# Fitting a minibinder to a histidine phosphatase family protein

A surface that mixes hydrophobic side chains with exposed backbone and polar groups poses a chemical problem: a binder must cover the greasy parts while compensating the polar ones for the water they lose. The site here was such a surface, on a histidine phosphatase family protein from a Saprospiraceae bacterium.

The target sequence, possibly one domain of the protein: MIRLIVLSMLILAGMGCQPVQTETKDQGTQYFLVRHAEKGQDDPKDPSLTETGQARARLLADELSQAGIRAIYSTDYKRTRQTAQPLADRLGLTVQTYDAKRDLADFLKEVESNHSGEKVLIVGHSNTVPNMANILSGTESYQQFDDADYNHLIIVTGPQGKGIVTDLSIAPCPVDTMQ

The starting minibinder, 64 residues long: QRRNYSGTKEDAMYLIADVMKEGRREGLTKEEVMELFLERAKGIFSEEDIEKALNYIRIVWQPQ

Modelled complex:
């Protein structure tokens, strides 16, 4: 094992580009971002979820019920509220509404101030979820989701504007396929 | 009985759930849960998907 000399060079050589290994402040809010699930055609202006979309919403609740989510936000549409509702019901939380047209950077600052150190689920849309992920990470890695893409669970942790993104796939799948 | 995993990204979420459930039952630490996931995922999932799954566990793990 080569010695503290190597470690010293890593620590002492770091200026602006080195990863910040120590956070002396609160980690901030941990964001879980999803697009609303599959929408139907029952109302052209405010469709409800399809049966597939309802199954995806229940899967989301199954996957996140033990994650420690402390607040749930949704835009005021049936498809987004119905995506959030199964988890909210399991956790005894109220789905909090945010305006779909508000400035997302301002919205995210408000969430940060209200939920420091907490995990929050935000349900949005094919354009707004990528935008929030980019704002939180300080990148432009995401473009608007394809209209058929409902599979992203995007998690952003760390300081706002420098967050680290973890992007996982959630899709309905029979849980009882194993023996 | 353990699920047969085909290496799809959706399978990674199910393996995460299985490992976390076992970790809570057995009183495992976060590090032990992550190690258990790695042991079972190795050879089935890509290195990228394993890294994402381990990071998910690190973020969401809450012992009972």
């Amino acid at each position: 094992m080569i010695r503290l000399i190597v470690l010293s060079m890593l620590i002492l050589a770091g200026m602006g580009c080195q990863p910040v290994q120590t956070e002396t402040k609160d980690q901030g809010t941990q964001y879980f971002l999803v697009r609303h699930a599959e929408k139907g055609q029952d109302d052209p202006k405010d469709p409800s979820l399809t049966e597939t979309g309802q199954a995806r919403a229940r899967l989301l609740a199954d996957e996140l019920s033990q994650a420690g989510i402390r607040a749930i936000y949704s835009t005021d549409y049936k498809r987004t509220r119905q995506t959030a509702q199964p988890l909210a019901d399991r956790l005894g939380l109220t789905v909090q509404t945010y305006d779909a047209k508000r400035d997302l950077a301002d919205f995210l600052k408000e969430v940060e101030s209200n939920h420091s150190g907490e995990k929050v689920l935000i349900v949005g849309h094919s354009n707004t979820v990528p935008n929030m992920a980019n704002i939180l990470s300080g990148t432009e890695s995401y473009q608007q989701f394809d209209d058929a893409d409902y599979n992203h669970l995007i998690i952003v942790t760390g300081p706002q504007g420098k967050g680290i993104v973890t992007d996982l796939s959630i899709a309905p799948c029979p849980v009882d396929t194993m023996q | 009985q353990r699920r047969n995993y085909s290496g799809t990204k959706e399978d990674a979420m199910y393996l995460i759930a299985d490992v976390m459930k076992e970790g809570r039952r057995e009183g495992l630490t976060k590090e032990e849960v992550m190690e258990l996931f790695l042991e079972r995922a190795k050879g089935i999932f890509s290195e990228e998907d394993i890294e994402k799954a381990l990071n998910y566990i690190r973020i969401v793990w809450q012992p009972q």

Each candidate was made from the best design so far, called the working design. All structures and outcomes were computational predictions, untested by experiment.

## Helix 3 and the target strand

The first candidate, N55→R, replaced an asparagine in binder helix 3 that hydrogen-bonded to target T166. Compared with the working design, its predicted binding was judged far worse. The binder could no longer be placed reliably, so contacts offered no explanation, though a long, charged arginine may have fitted poorly where a small amide had sat.

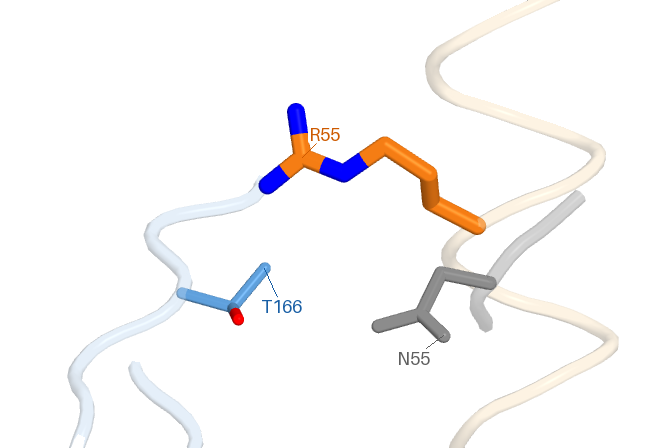
N55→R beside target T166, with the old side chain gray, the new one orange and target residues blue. Each close-up shows one of several predicted models, with close polar atoms joined by dashes; the text counts only contacts that most of the models share.

K52→L changed a helix 3 lysine that only grazed target T166, D167 and L168. Against the working design, it likely lost on predicted binding. The leucine rested on target T166, while binder Y56 exchanged its contact with target L64 for L153. A hydrocarbon side chain probably offered little to the strand's polar backbone.

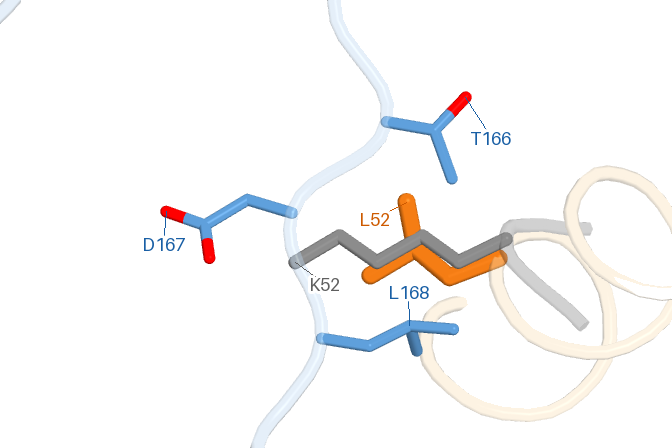
K52→L with target T166, D167 and L168.

N55→L exchanged the amide bonded to target T166 for a similarly sized hydrophobic group. Computed binding came out far weaker than for the working design. Again no trustworthy binding arrangement emerged. Taken with arginine, this suggested that asparagine's polarity or exact shape mattered.

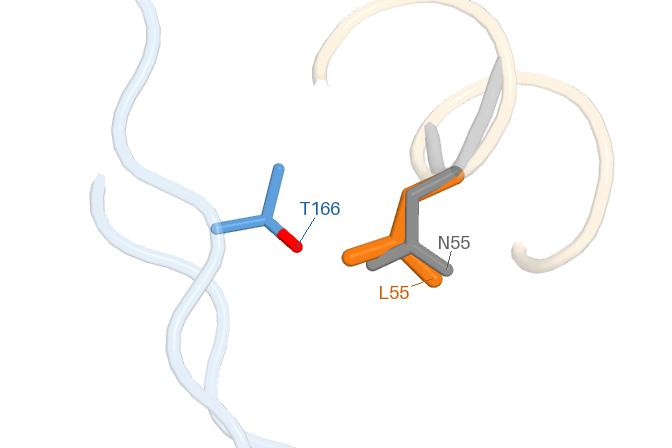
N55→L near target T166, with the variant laid onto the earlier design's pose.

## The hydrophobic patch and the neighboring backbone

In binder helix 1, M13→F replaced a methionine that lay against target E63. Its modelled binding was judged better than the working design's, and F13 was carried forward. The ring kept the E63 contact and reached target L153, L168 and I170, although binder Y56 lost its hydrogen bond to the backbone of target E63. Covering more hydrophobic surface probably outweighed that loss.

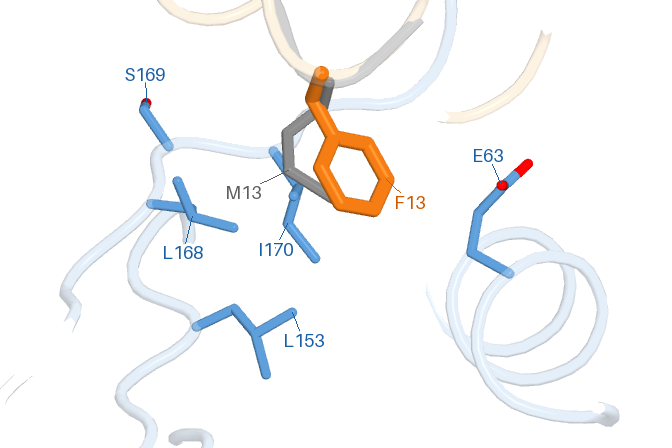
M13→F among target E63, L153, L168, S169 and I170, with the old binder laid onto the new pose.

K52→Q returned to the lysine that skimmed target T166 through L168. It was a likely win on predicted binding, and Q52 joined the working design. The glutamine hydrogen-bonded to the backbone of target D167, the binder shifted, and its N55 settled against target T166. An amide can pair with exposed backbone, which may explain why it helped where leucine had not.

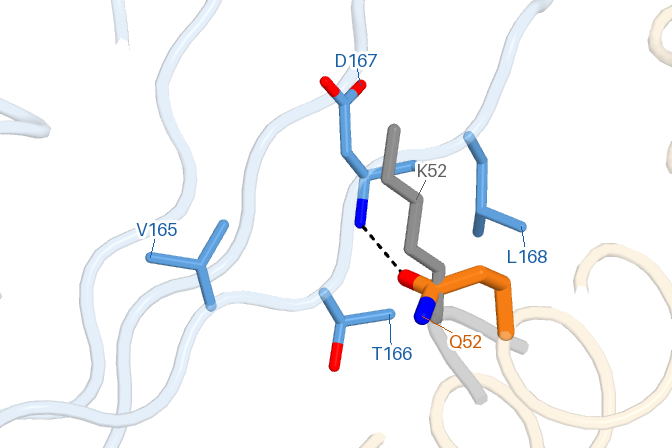
K52→Q alongside target V165, T166, D167 and L168.

L54→W enlarged a helix 3 residue that had no lasting contact with the target. Predicted binding came out much weaker. Tryptophan found no steady partner either, and the binder moved. The contacts did not explain the loss, though the bulky ring may have disturbed the binder's own packing.

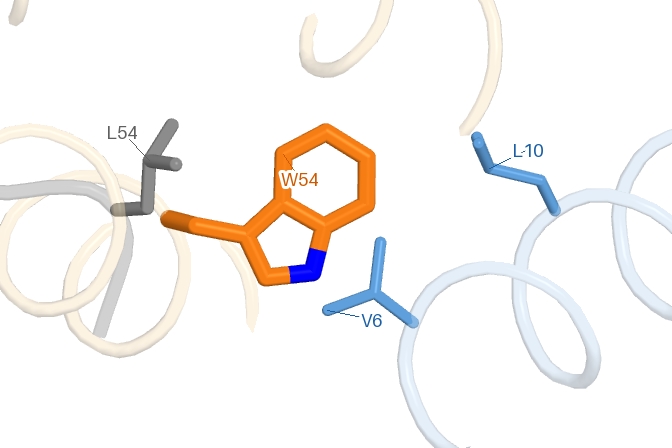
L54→W with target V6 and L10.

## Helix 1 and target Q66

R24→Q altered a helix 1 arginine that lay against Q66, in a target loop, and hydrogen-bonded to it. Set beside the working design, its computed binding was judged far worse. Glutamine made no persistent contact, and the binder shifted, bringing its F13 against target L153 and its I16 against target L168. The shorter side chain probably could not span the gap.

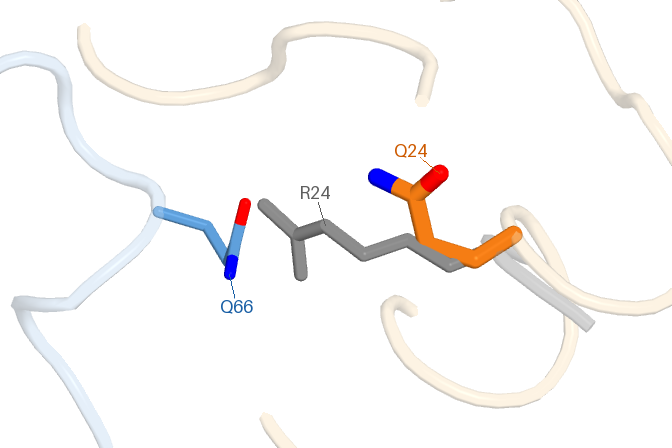
R24→Q near target Q66.

R24→L put a hydrophobic residue in place of the same partner of target Q66. It likely lost on modelled binding. Leucine only brushed Q66, although binder Y56 regained its bond to the backbone of target E63. Both substitutions pointed to a need for arginine's combination of reach and hydrogen bonding.

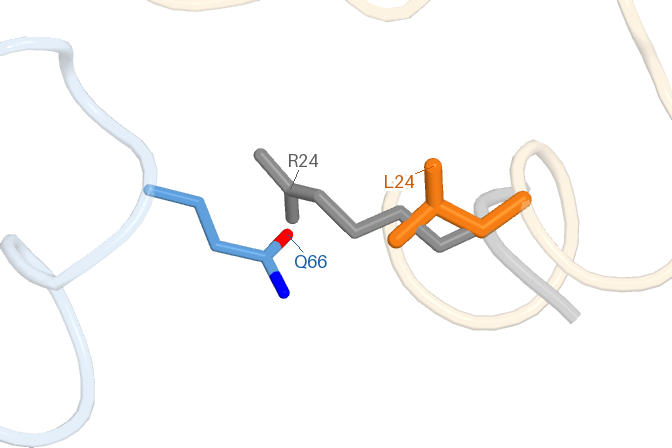
R24→L near target Q66.

## The binder's amino end and the target's tail

R3→P changed a binder loop arginine that formed a salt bridge with target D176 and touched M178. Expected binding came out about equal, so the working design stayed as it was. Proline held on to neither partner. Those contacts may have been worth little, as is common for charge pairs exposed to water.

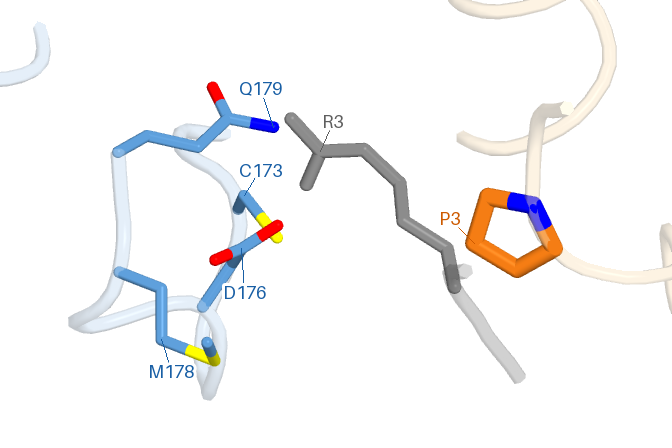
Binder R3→P with target C173, D176, M178 and Q179.

E10→K reversed the charge of a helix 1 glutamate that hydrogen-bonded to target N151 and S169 and rested against the latter. Its predicted binding was judged worse. Lysine touched target A171, and binder I16 met target L168, but both hydrogen bonds were gone. Lysine's charged tip cannot accept hydrogen bonds as a carboxylate does, which probably accounted for the loss.

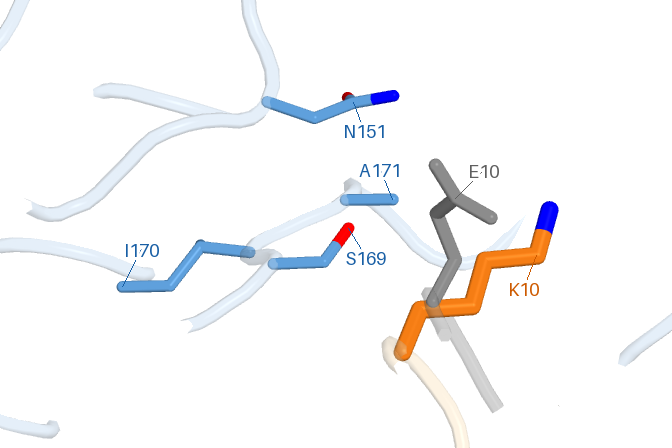
E10→K among target N151, S169, I170 and A171.

R3→S shortened the binder arginine that contacted target D176 and M178. Against the working design, it likely tied on computed binding and was not kept. Serine formed no stable contact, and the binder shifted. With two such different replacements tolerated, the salt bridge appeared dispensable.

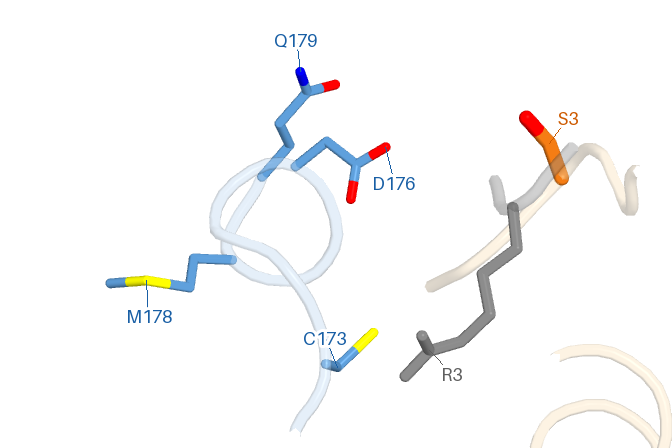
Binder R3→S with target C173, D176, M178 and Q179.

## The T166 contact and the periphery

N55→R was tried again, now in a design carrying F13 and Q52, where the asparagine nestled against target T166 without its original hydrogen bond. Predicted binding came out far weaker. Once more the complex had no dependable geometry. The preference for asparagine may therefore have involved its compact fit as well as its polarity.

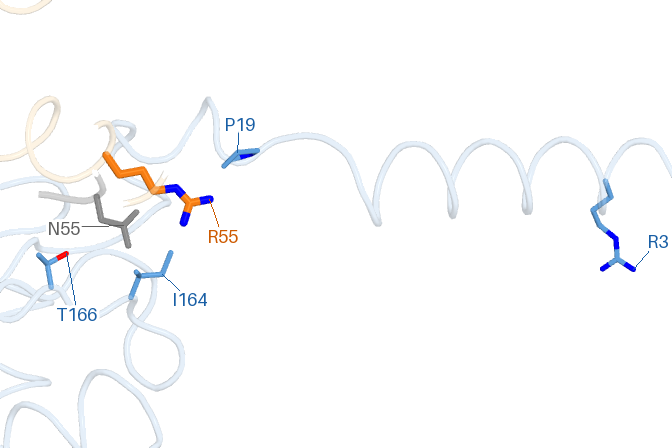
N55→R with target R3, P19, I164 and T166.

E31→K reversed a charge in binder helix 2, at a position without a steady target partner. Its modelled binding was judged equivalent, and the glutamate stayed. Lysine also went unpartnered, suggesting that charge here mattered little to the interface.

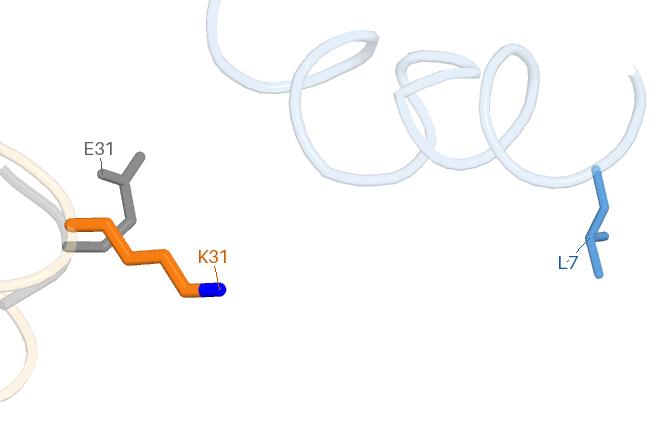
E31→K with target L7.

R2→N replaced a binder loop arginine that had no consistent hold on the target. It was a likely tie on predicted binding and was set aside. Asparagine gained no hold either, probably because this end of the chain remained in solvent.

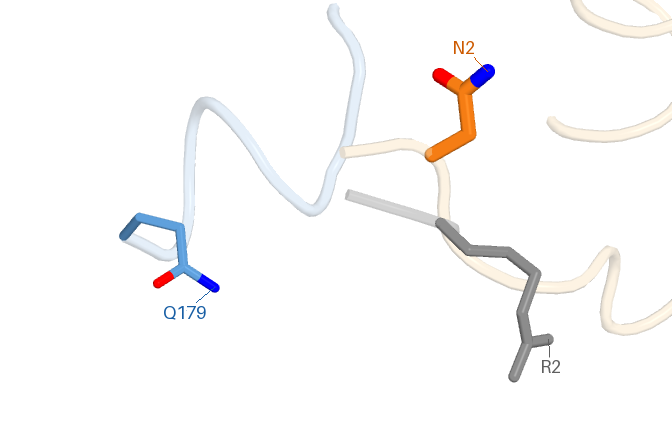
R2→N with target Q179.

R58→Q removed a charge from helix 3, at another position lacking sustained target contact. Computed binding came out about level with the working design, which kept its arginine. Glutamine was equally unengaged. Even on a helix that met the target, a side chain could apparently contribute little.

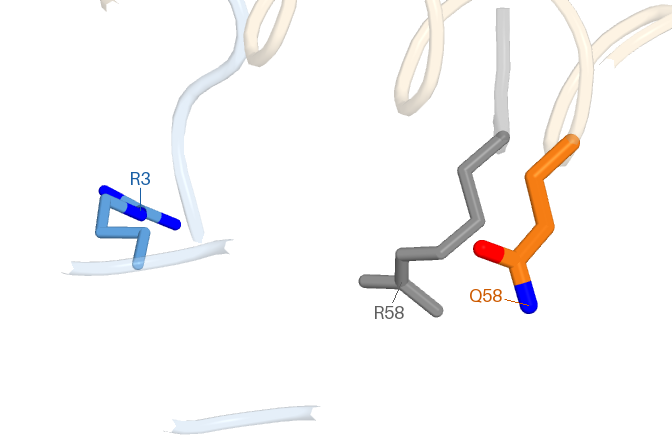
R58→Q with target R3.

## Along the target from D167 to C173

Q52→N took one methylene from the binder glutamine that bonded to the backbone of target D167. Its predicted binding was judged equivalent, and Q52 remained. Asparagine preserved the bond and also lay against target T166 and D167. The amide group seemed to matter more than the length of its tether.

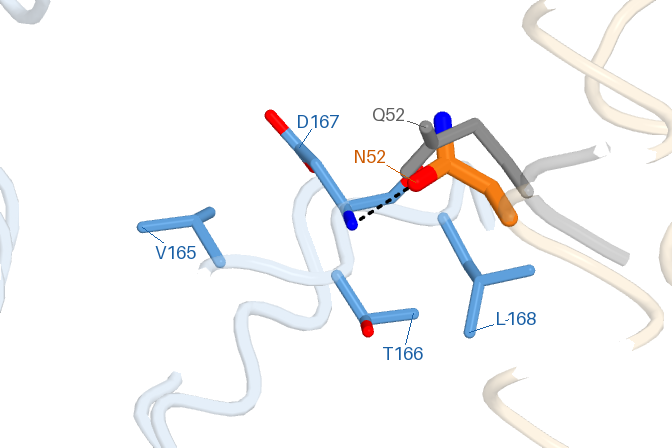
Q52→N alongside target V165, T166, D167 and L168.

F13→S removed the helix 1 ring that covered target E63, L168 and I170. Against the working design, it likely lost on modelled binding. Serine hydrogen-bonded to the backbone of target S169, while binder Y14 lost its bond to the backbone of target A171. As with the comparison of methionine and phenylalanine, hydrophobic coverage appeared to be what counted here.

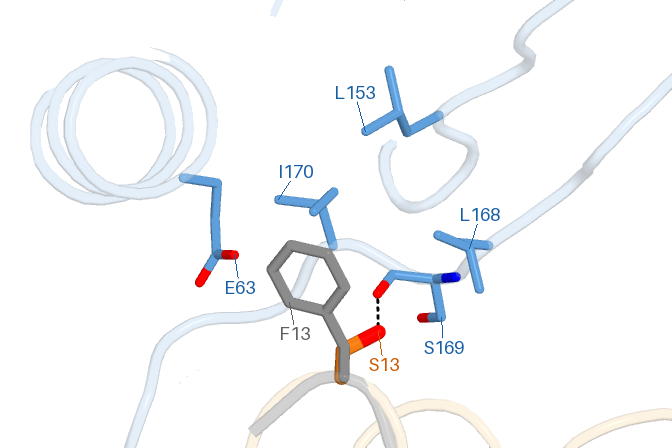
F13→S among target E63, L153, L168, S169 and I170.

Y14→R replaced a helix 1 tyrosine that hydrogen-bonded to the backbone of target A171, P172 and C173 and leaned on C173. Predicted binding came out stronger, and R14 entered the working design. Arginine retained only the A171 bond and the packing against C173, so the contacts did not explain the gain. Its flexibility or positive charge may have suited this loop.

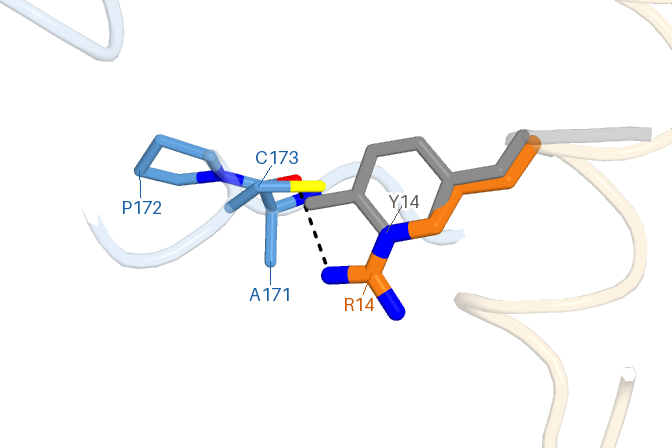
Y14→R beside target A171, P172 and C173.

## The whole interface

The best design overall carried M13→F/Y14→R/K52→Q. Its predicted binding was far better than that of the starting design, and its interface was modelled with confidence.

Its sequence: QRRNYSGTKEDAFRLIADVMKEGRREGLTKEEVMELFLERAKGIFSEEDIEQALNYIRIVWQPQ

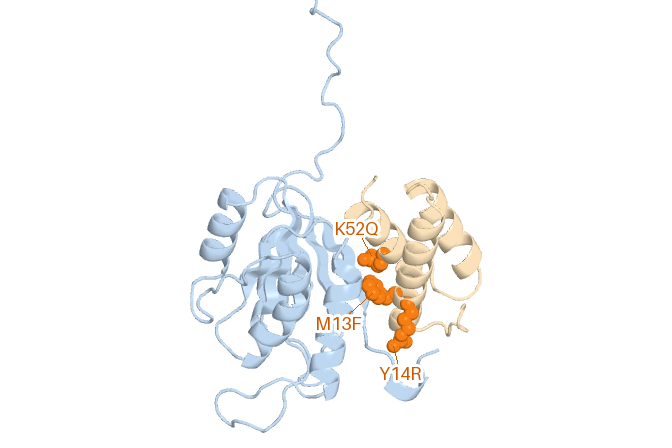
The final complex, with the target pale blue, the binder pale orange and side chains that differ from the start as orange spheres.

The predictions favored a hydrophobic center, with phenylalanine at binder position 13 covering target L168 and I170. Nearby, binder Y56 met target L64, I155 and L168, binder I59 met target F32, I155 and T157, and binder V60 met target F32 and A67. These helix 3 residues were never substituted, so their importance was inferred from structure alone.

Around that center, the predictions favored particular polar side chains on the binder: glutamate at 10 for target N151 and S169, arginine over tyrosine at 14 beside target A171, arginine at 24 for target Q66, either amide at 52 for the backbone of target D167, and asparagine at 55 against target T166. Binder positions 2, 3, 31 and 58 tolerated the substitutions tried. The changes to avoid, on these predictions, were a reversed charge at 10, a small polar residue at 13, shorter side chains at 24, leucine at 52, tryptophan at 54, and arginine or leucine at 55.